Nanobody variants against a secreted chromate-response protein

A tryptophan on a strand of the target, with an aspartate and a methionine nearby, marked the site where this nanobody laid its CDR3 loop. The target was a secreted protein from Pseudomonadota, encoded by a gene involved in the response to chromate. All structures and effects came from comparing computed models, and none was measured.

Target sequence: MKRILTAVCAGIAITSSATAATAQDVFRHLKASEIKRTISGKVITDGPHWADKFASDGTVESIMQGQVQKGRWSVRGSNLCLAYPSAKAEECFEVWRYGQMIEYRRDGVLLAQGKLVIQ

Starting nanobody: QVQLVESGGALVQPGGSLRLSCAASGFTVGNYSMRWYRQAPGKEREWVAGIFAGGDDTSYEDSVKGRFTISRDDARNTVYLQMNSLKPEDTAVYYCAKIVFRYRGPAKIYWGQGTQVTVSS

Computed backbone of the complex, before any changes:
Amino acid sequence: MKRILTAVCAGIAITSSATAATAQDVFRHLKASEIKRTISGKVITDGPHWADKFASDGTVESIMQGQVQKGRWSVRGSNLCLAYPSAKAEECFEVWRYGQMIEYRRDGVLLAQGKLVIQ
Amino acid sequence: QVQLVESGGALVQPGGSLRLSCAASGFTVGNYSMRWYRQAPGKEREWVAGIFAGGDDTSYEDSVKGRFTISRDDARNTVYLQMNSLKPEDTAVYYCAKIVFRYRGPAKIYWGQGTQVTVSS
């Protein structure tokens, strides 16, 4: 027996939260050793907008909209930390993985999404 | 102006099927990560399925794998969620979301108003 529930939604303001969904999702939060194994010698990129190239010696080259920054990467706790000479402070974030897809997050806030590729 | 309008929610029996639609305006769906979330009463909103920007790569929450399929129709600027073998635990309001990543800054999430799915005998 099928019943139709009519939900009338007059959606004017669609934009609401700045944070990612607060519930479970399909990405797994990587631990420290998993981060190192996953990214060392690899590139994470969304294709056209940005790329982070992680060398096994701890150097990182980040490309964003044609601008290149070279710096250092390290893993502290379960965070990936990037340090650039031009920046006042180190940027640290969680690394989340689903297959070859990677998300950078901070306290549940989505920062970036890219694909893990071999370089 | 970004708008996301979900439709297709209904009351169905266990084992039934539904197809949800998310009609988008103000942007091209193929250029963005699009996701379906759901929220059952008294629970937090949870990821159900996603389709990544620029391709056909998809992701599914474990409990819906093999039963649900996310897809995109660029000509109609619409994202779909085909839901098969529905169970009472699939009862929830289903939300379409557009995810705009800003690289090292908070992503912006655009939510639809939701469509109610009820699976009950």

Residues are numbered sequentially along each chain, without an antibody numbering scheme. At the start, CDR3 reached that tryptophan, W50, and ran along the target strand from V109 to Q113, while CDR1, CDR2 and the framework met the target's E103, K115 and Y98.

1. The variant carrying T58Y, I99F and Y103F was predicted to lower affinity. Binder T58 in CDR2 and I99 in CDR3 had only grazed the target, whereas Y103 in CDR3 had rested against target W50, D52 and M64 and hydrogen-bonded to D52. Phenylalanine lacks tyrosine's hydroxyl, a possible cost, but the candidate could not be placed reliably and the mutations could not be judged separately.

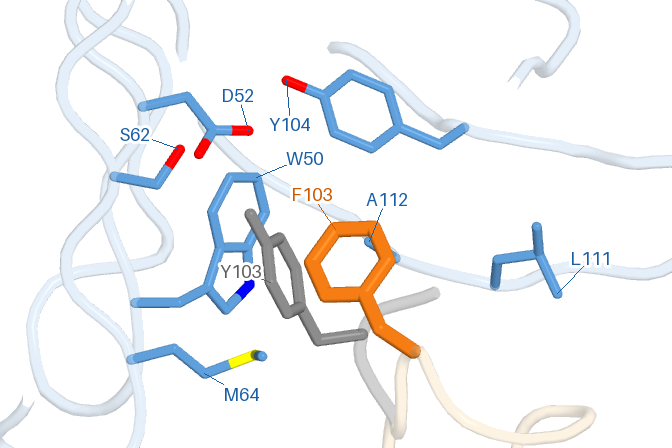
Y103F near target W50, D52 and M64, with the old side chain gray, the new one orange and target residues blue. Throughout, dashed lines are the polar contacts of just the one model drawn; the text follows the consensus of the predictions, so the two can differ.

2. With F101Q, G105L and Y110R in CDR3, predicted affinity seemed about the same as that of the running best. Q101 gave up phenylalanine's packing against target L110 but hydrogen-bonded to W50 and the Q113 backbone. Binder position 105 stayed marginal, and R110 lost tyrosine's contact with target T15. Gains and losses may have cancelled in the shifted pose, and the starting design was retained.

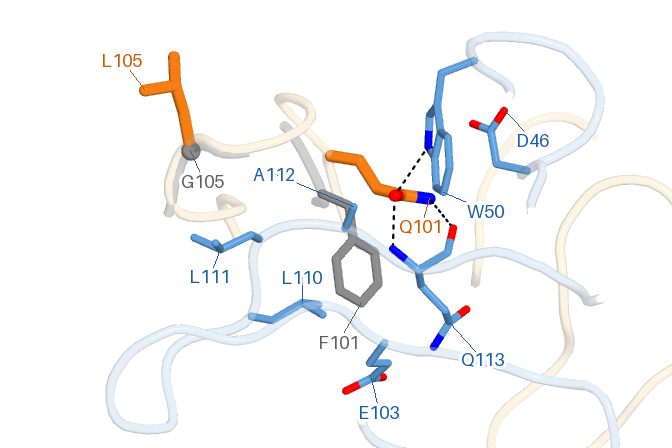
F101Q and G105L beside target W50, L110, L111 and Q113.

3. The binder was modified through I109Y, and its predicted affinity fell. This CDR3 isoleucine had only brushed target S16, S17 and T19, and the tyrosine variant had no dependable pose. Such slight contacts did not explain the loss.

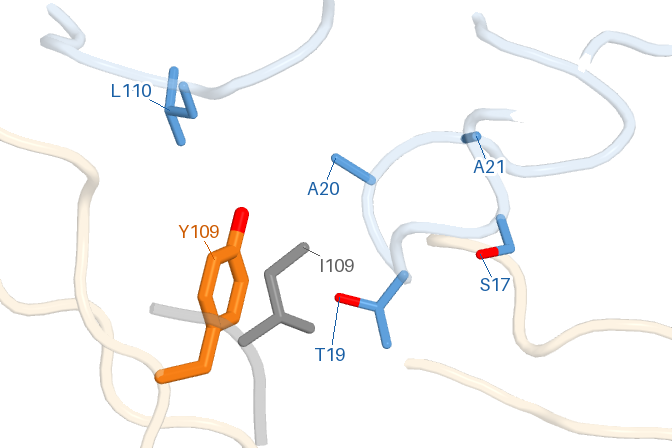
I109Y with target S17, T19 and L110.

4. With I109N, the binder was predicted to grip the target worse, and its placement was again uncertain. Since both a large aromatic and a small polar replacement did poorly, isoleucine may have supported the shape of CDR3 itself.

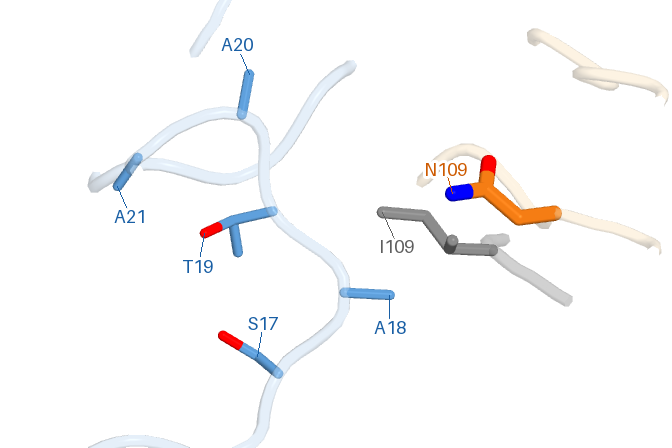
I109N with target S17, A18 and T19.

5. Variant R102K was computed to enhance affinity. Arginine and lysine at this CDR3 position both carried a positive charge and only skimmed target L111. The pose moved, but the contacts offered no clear reason for the gain. This candidate became the running best.

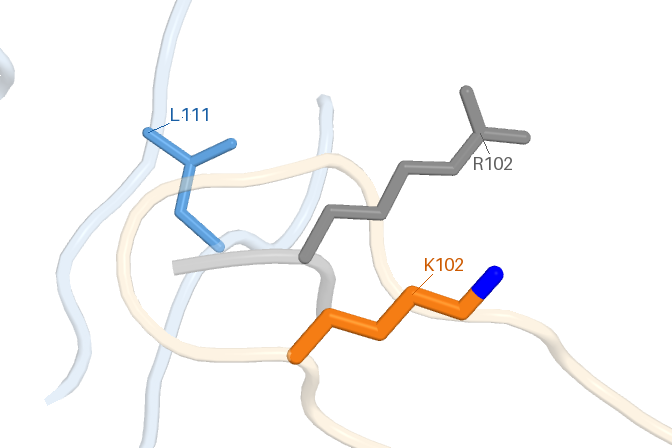
R102K next to target L111.

6. The S59D variant's modelled affinity appeared far lower than that of the running best. The small CDR2 serine had sat against target Y98. No trustworthy pose emerged for aspartate, but a carboxylate beside an aromatic ring would plausibly shed water without gaining a charged partner.

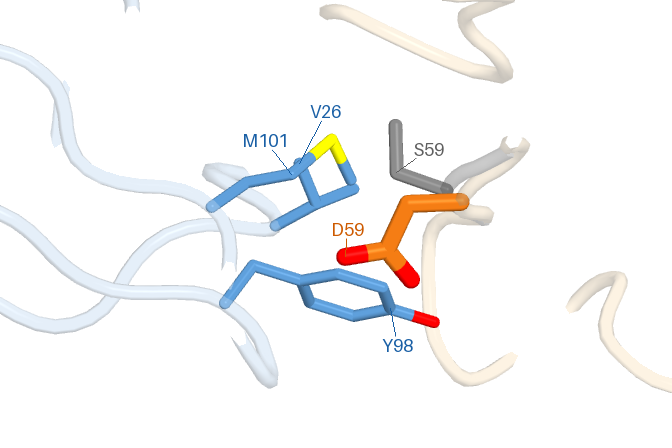
S59D laid onto the earlier design's pose, with target V26, Y98 and M101.

7. Y103F was next made alone, and predicted affinity fell. In the running best, the tyrosine had lain against target W50, D52 and M64, hydrogen-bonded to D52 and S62, and paired its backbone with L111. Phenylalanine held no lasting contact, the pose shifted, and binder R104 also lost its backbone bond to L111. Because only a hydroxyl was removed, that group probably anchored the ring in this partly polar site.

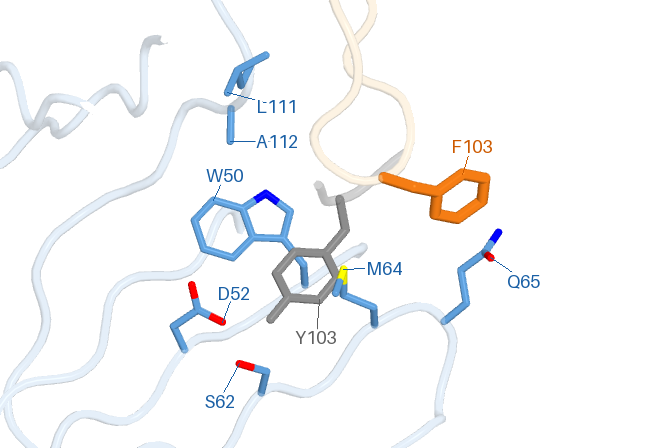
Y103F among target W50, D52, S62 and M64.

8. With F52M, the binder was expected to grip the target better. The CDR2 phenylalanine had touched target M101 and Q113; methionine kept both and also reached G114 and K115. A flexible hydrophobic chain may have followed this strand surface better than a rigid ring. Although binder R104 lost its backbone bond to target L111, F52M joined R102K in the running best.

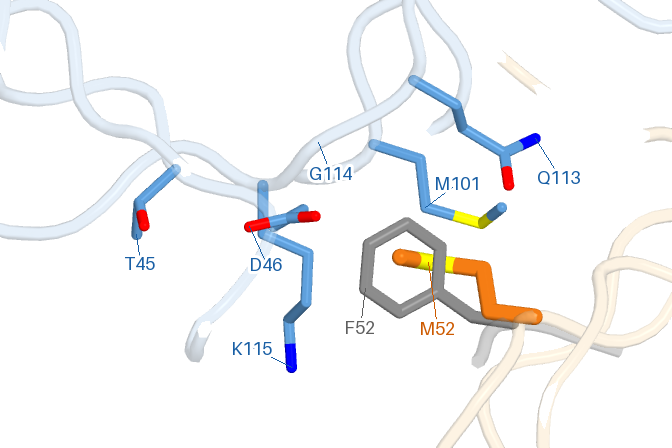
F52M with target M101, Q113, G114 and K115.

9. Variant P106L was predicted to lower affinity sharply. The CDR3 proline had leaned on target V109, just before binder A107, whose backbone bonded to target L110. The leucine variant could not be positioned with confidence. Leucine is also hydrophobic, so the missing property was perhaps proline's restraint on the backbone.

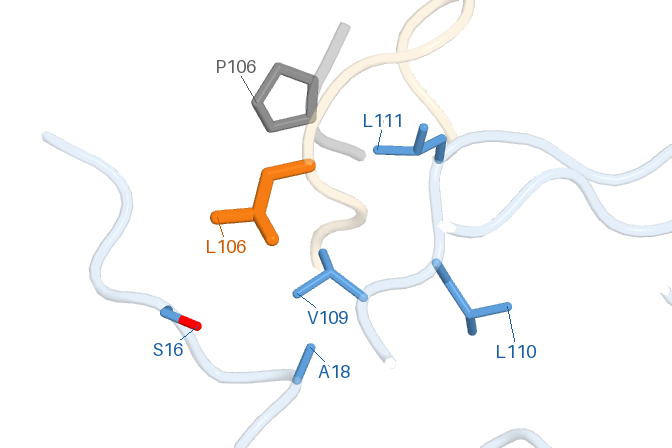
P106L near target V109, L110 and L111.

10. For F101N, computed affinity seemed far below that of the running best. Phenylalanine had covered target L110 through Q113; asparagine kept A112 and Q113 and bonded to the Q113 backbone, but left both leucines. The binder settled differently, gaining contacts that included an R35 hydrogen bond to target Q113, while S59 left target Y98 and Y103 lost its backbone bond to target L111. Asparagine was probably too short and polar here; the longer glutamine, tolerated alongside other mutations in candidate 2, had reached target W50.

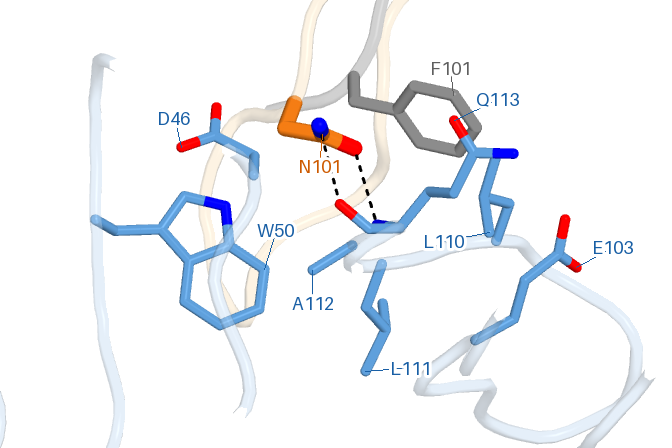
F101N with target L110, L111, A112 and Q113.

11. The binder received Y103F, G105L and P106E together, and its predicted affinity fell steeply. These removed the hydroxyl facing target D52, a flexible glycine near L110 and L111, and the proline against V109. No reliable pose resulted. The single mutations at 103 and 106 made those positions likely contributors, though their shares remained unknown.

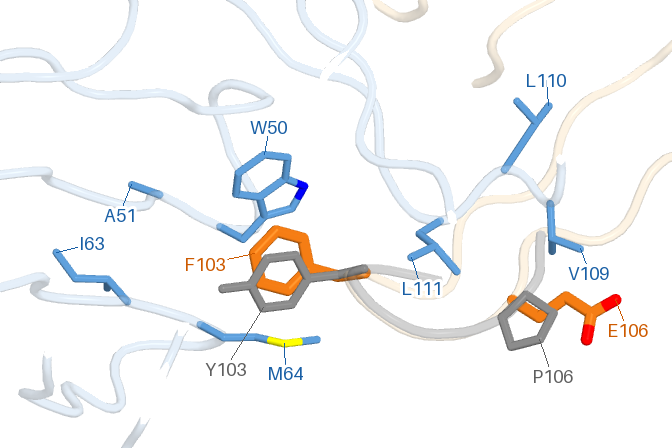
Y103F and P106E laid onto the earlier design's pose, with target W50, M64 and V109.

12. With Y103D, R104F and A107R, the modelled grip on the target was far worse. Binder R104 had formed salt bridges with target D52 and E91 and hydrogen bonds with S62 and Y84, which phenylalanine's side chain cannot make. Aspartate at 103 risked repelling D52, and arginine at 107 might have crowded target L110. Without a credible pose, no single cause could be assigned.

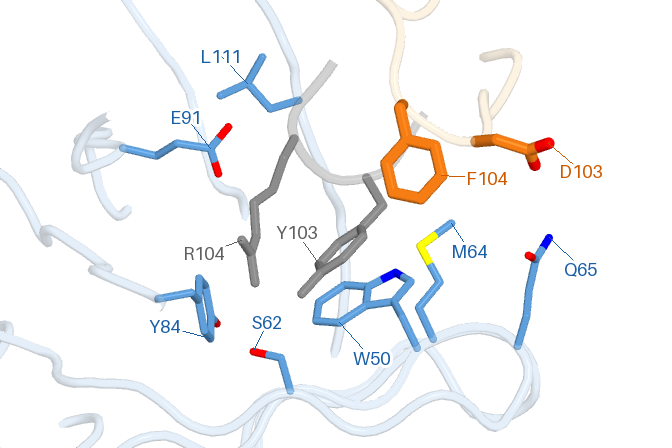
R104F and Y103D laid onto the earlier design's pose, with target W50, S62, Y84 and E91.

13. Variant P106I was computed to lower affinity. Isoleucine preserved the contact with target V109, yet the pose changed: binder Y103 lost its backbone bond to target L111, and R104 lost its links to D52 and S62. As with leucine, this suggested that proline mattered for holding its neighbours in place.

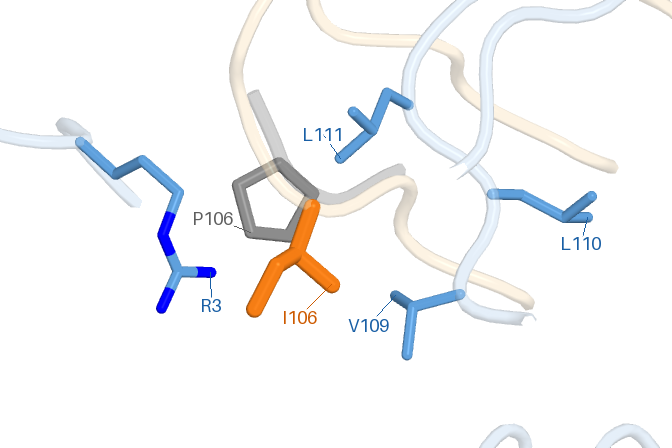
P106I with the old binder laid onto the new pose, near target V109, L110 and L111.

14. The R35W variant's predicted affinity appeared far lower than that of the running best. This CDR1 arginine had formed a salt bridge with target E103. The tryptophan variant's binding geometry was unresolved, but a bulky neutral ring could not replace that charge pair, a likely reason for the loss.

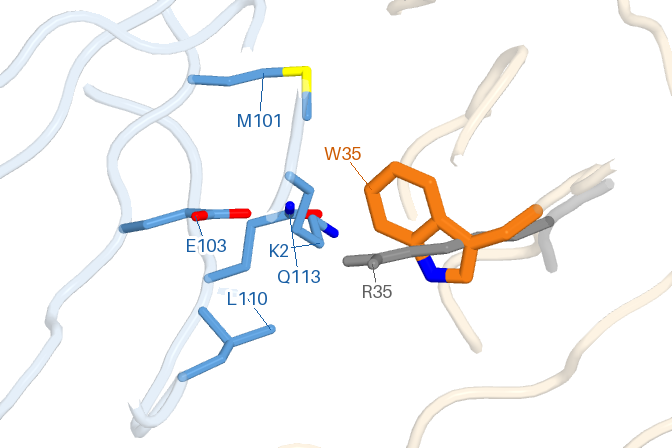
R35W near target M101, E103 and Q113.

15. The binder was modified through N31D, F101L and G105R, and its predicted affinity rose. L101 kept hydrophobic packing against target L110, A112 and Q113, though not L111. Position 31 in CDR1 still made no stable contact, and R105, like glycine, only grazed L110 and L111. Binder P106 now touched L111, and R104 regained its backbone bond there while losing its D52 salt bridge, S62 hydrogen bond and Y84 packing. No mutation could be credited alone, and all three were carried forward.

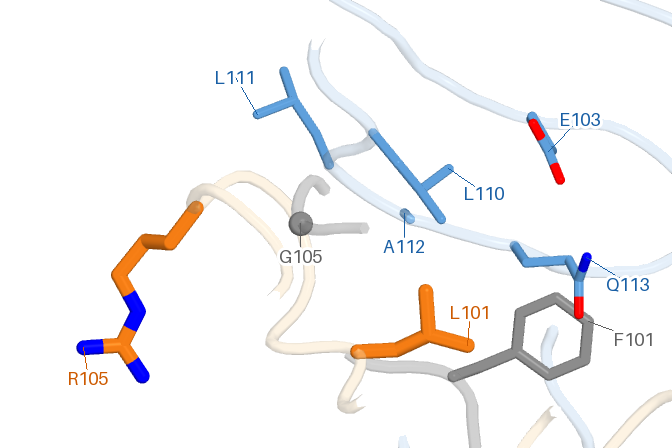
F101L and G105R beside target L110, L111, A112 and Q113.

16. With S33D, the binder was predicted to grip the target worse. Serine and aspartate at this CDR1 position both hydrogen-bonded to target Q113, but aspartate brought a negative charge close to target E103. Repulsion was the likely cost, and serine was kept.

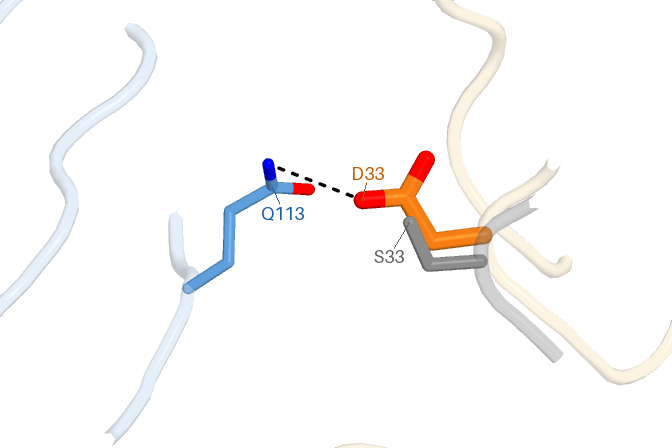
S33D beside target Q113.

The best design overall was candidate 15, carrying N31D, F52M, F101L, R102K and G105R. It was predicted to bind far better than the start, with moderate confidence in its modelled interface.

Final nanobody: QVQLVESGGALVQPGGSLRLSCAASGFTVGDYSMRWYRQAPGKEREWVAGIMAGGDDTSYEDSVKGRFTISRDDARNTVYLQMNSLKPEDTAVYYCAKIVLKYRRPAKIYWGQGTQVTVSS

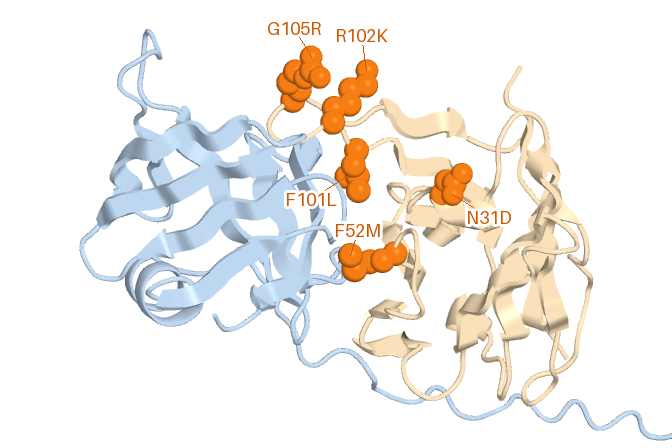
The whole final complex, with the target pale blue, the binder pale orange and side chains that differ from the start as orange spheres.

The predictions favored a CDR3 that paired its backbone with target L110 and L111 through binder positions 103, 104 and 107. Within that loop, they favored tyrosine at 103 against target W50, D52 and M64, proline at 106 against V109, and a hydrophobic residue at 101. Lysine was preferred at 102 and isoleucine at 109, for reasons the contacts left open. Arginine at 104 paired with target E91, though it was never mutated alone.

Outside CDR3, the favored binder offered arginine at 35 to target E103, methionine at 52 to the surface around M101 and Q113, and small neutral serines at 33 and 59, while its untested D57 paired with target K115. The models disfavored negative charge near target E103 or Y98, asparagine at binder position 101, and removal of the binder's R35 charge, Y103 hydroxyl or P106 ring.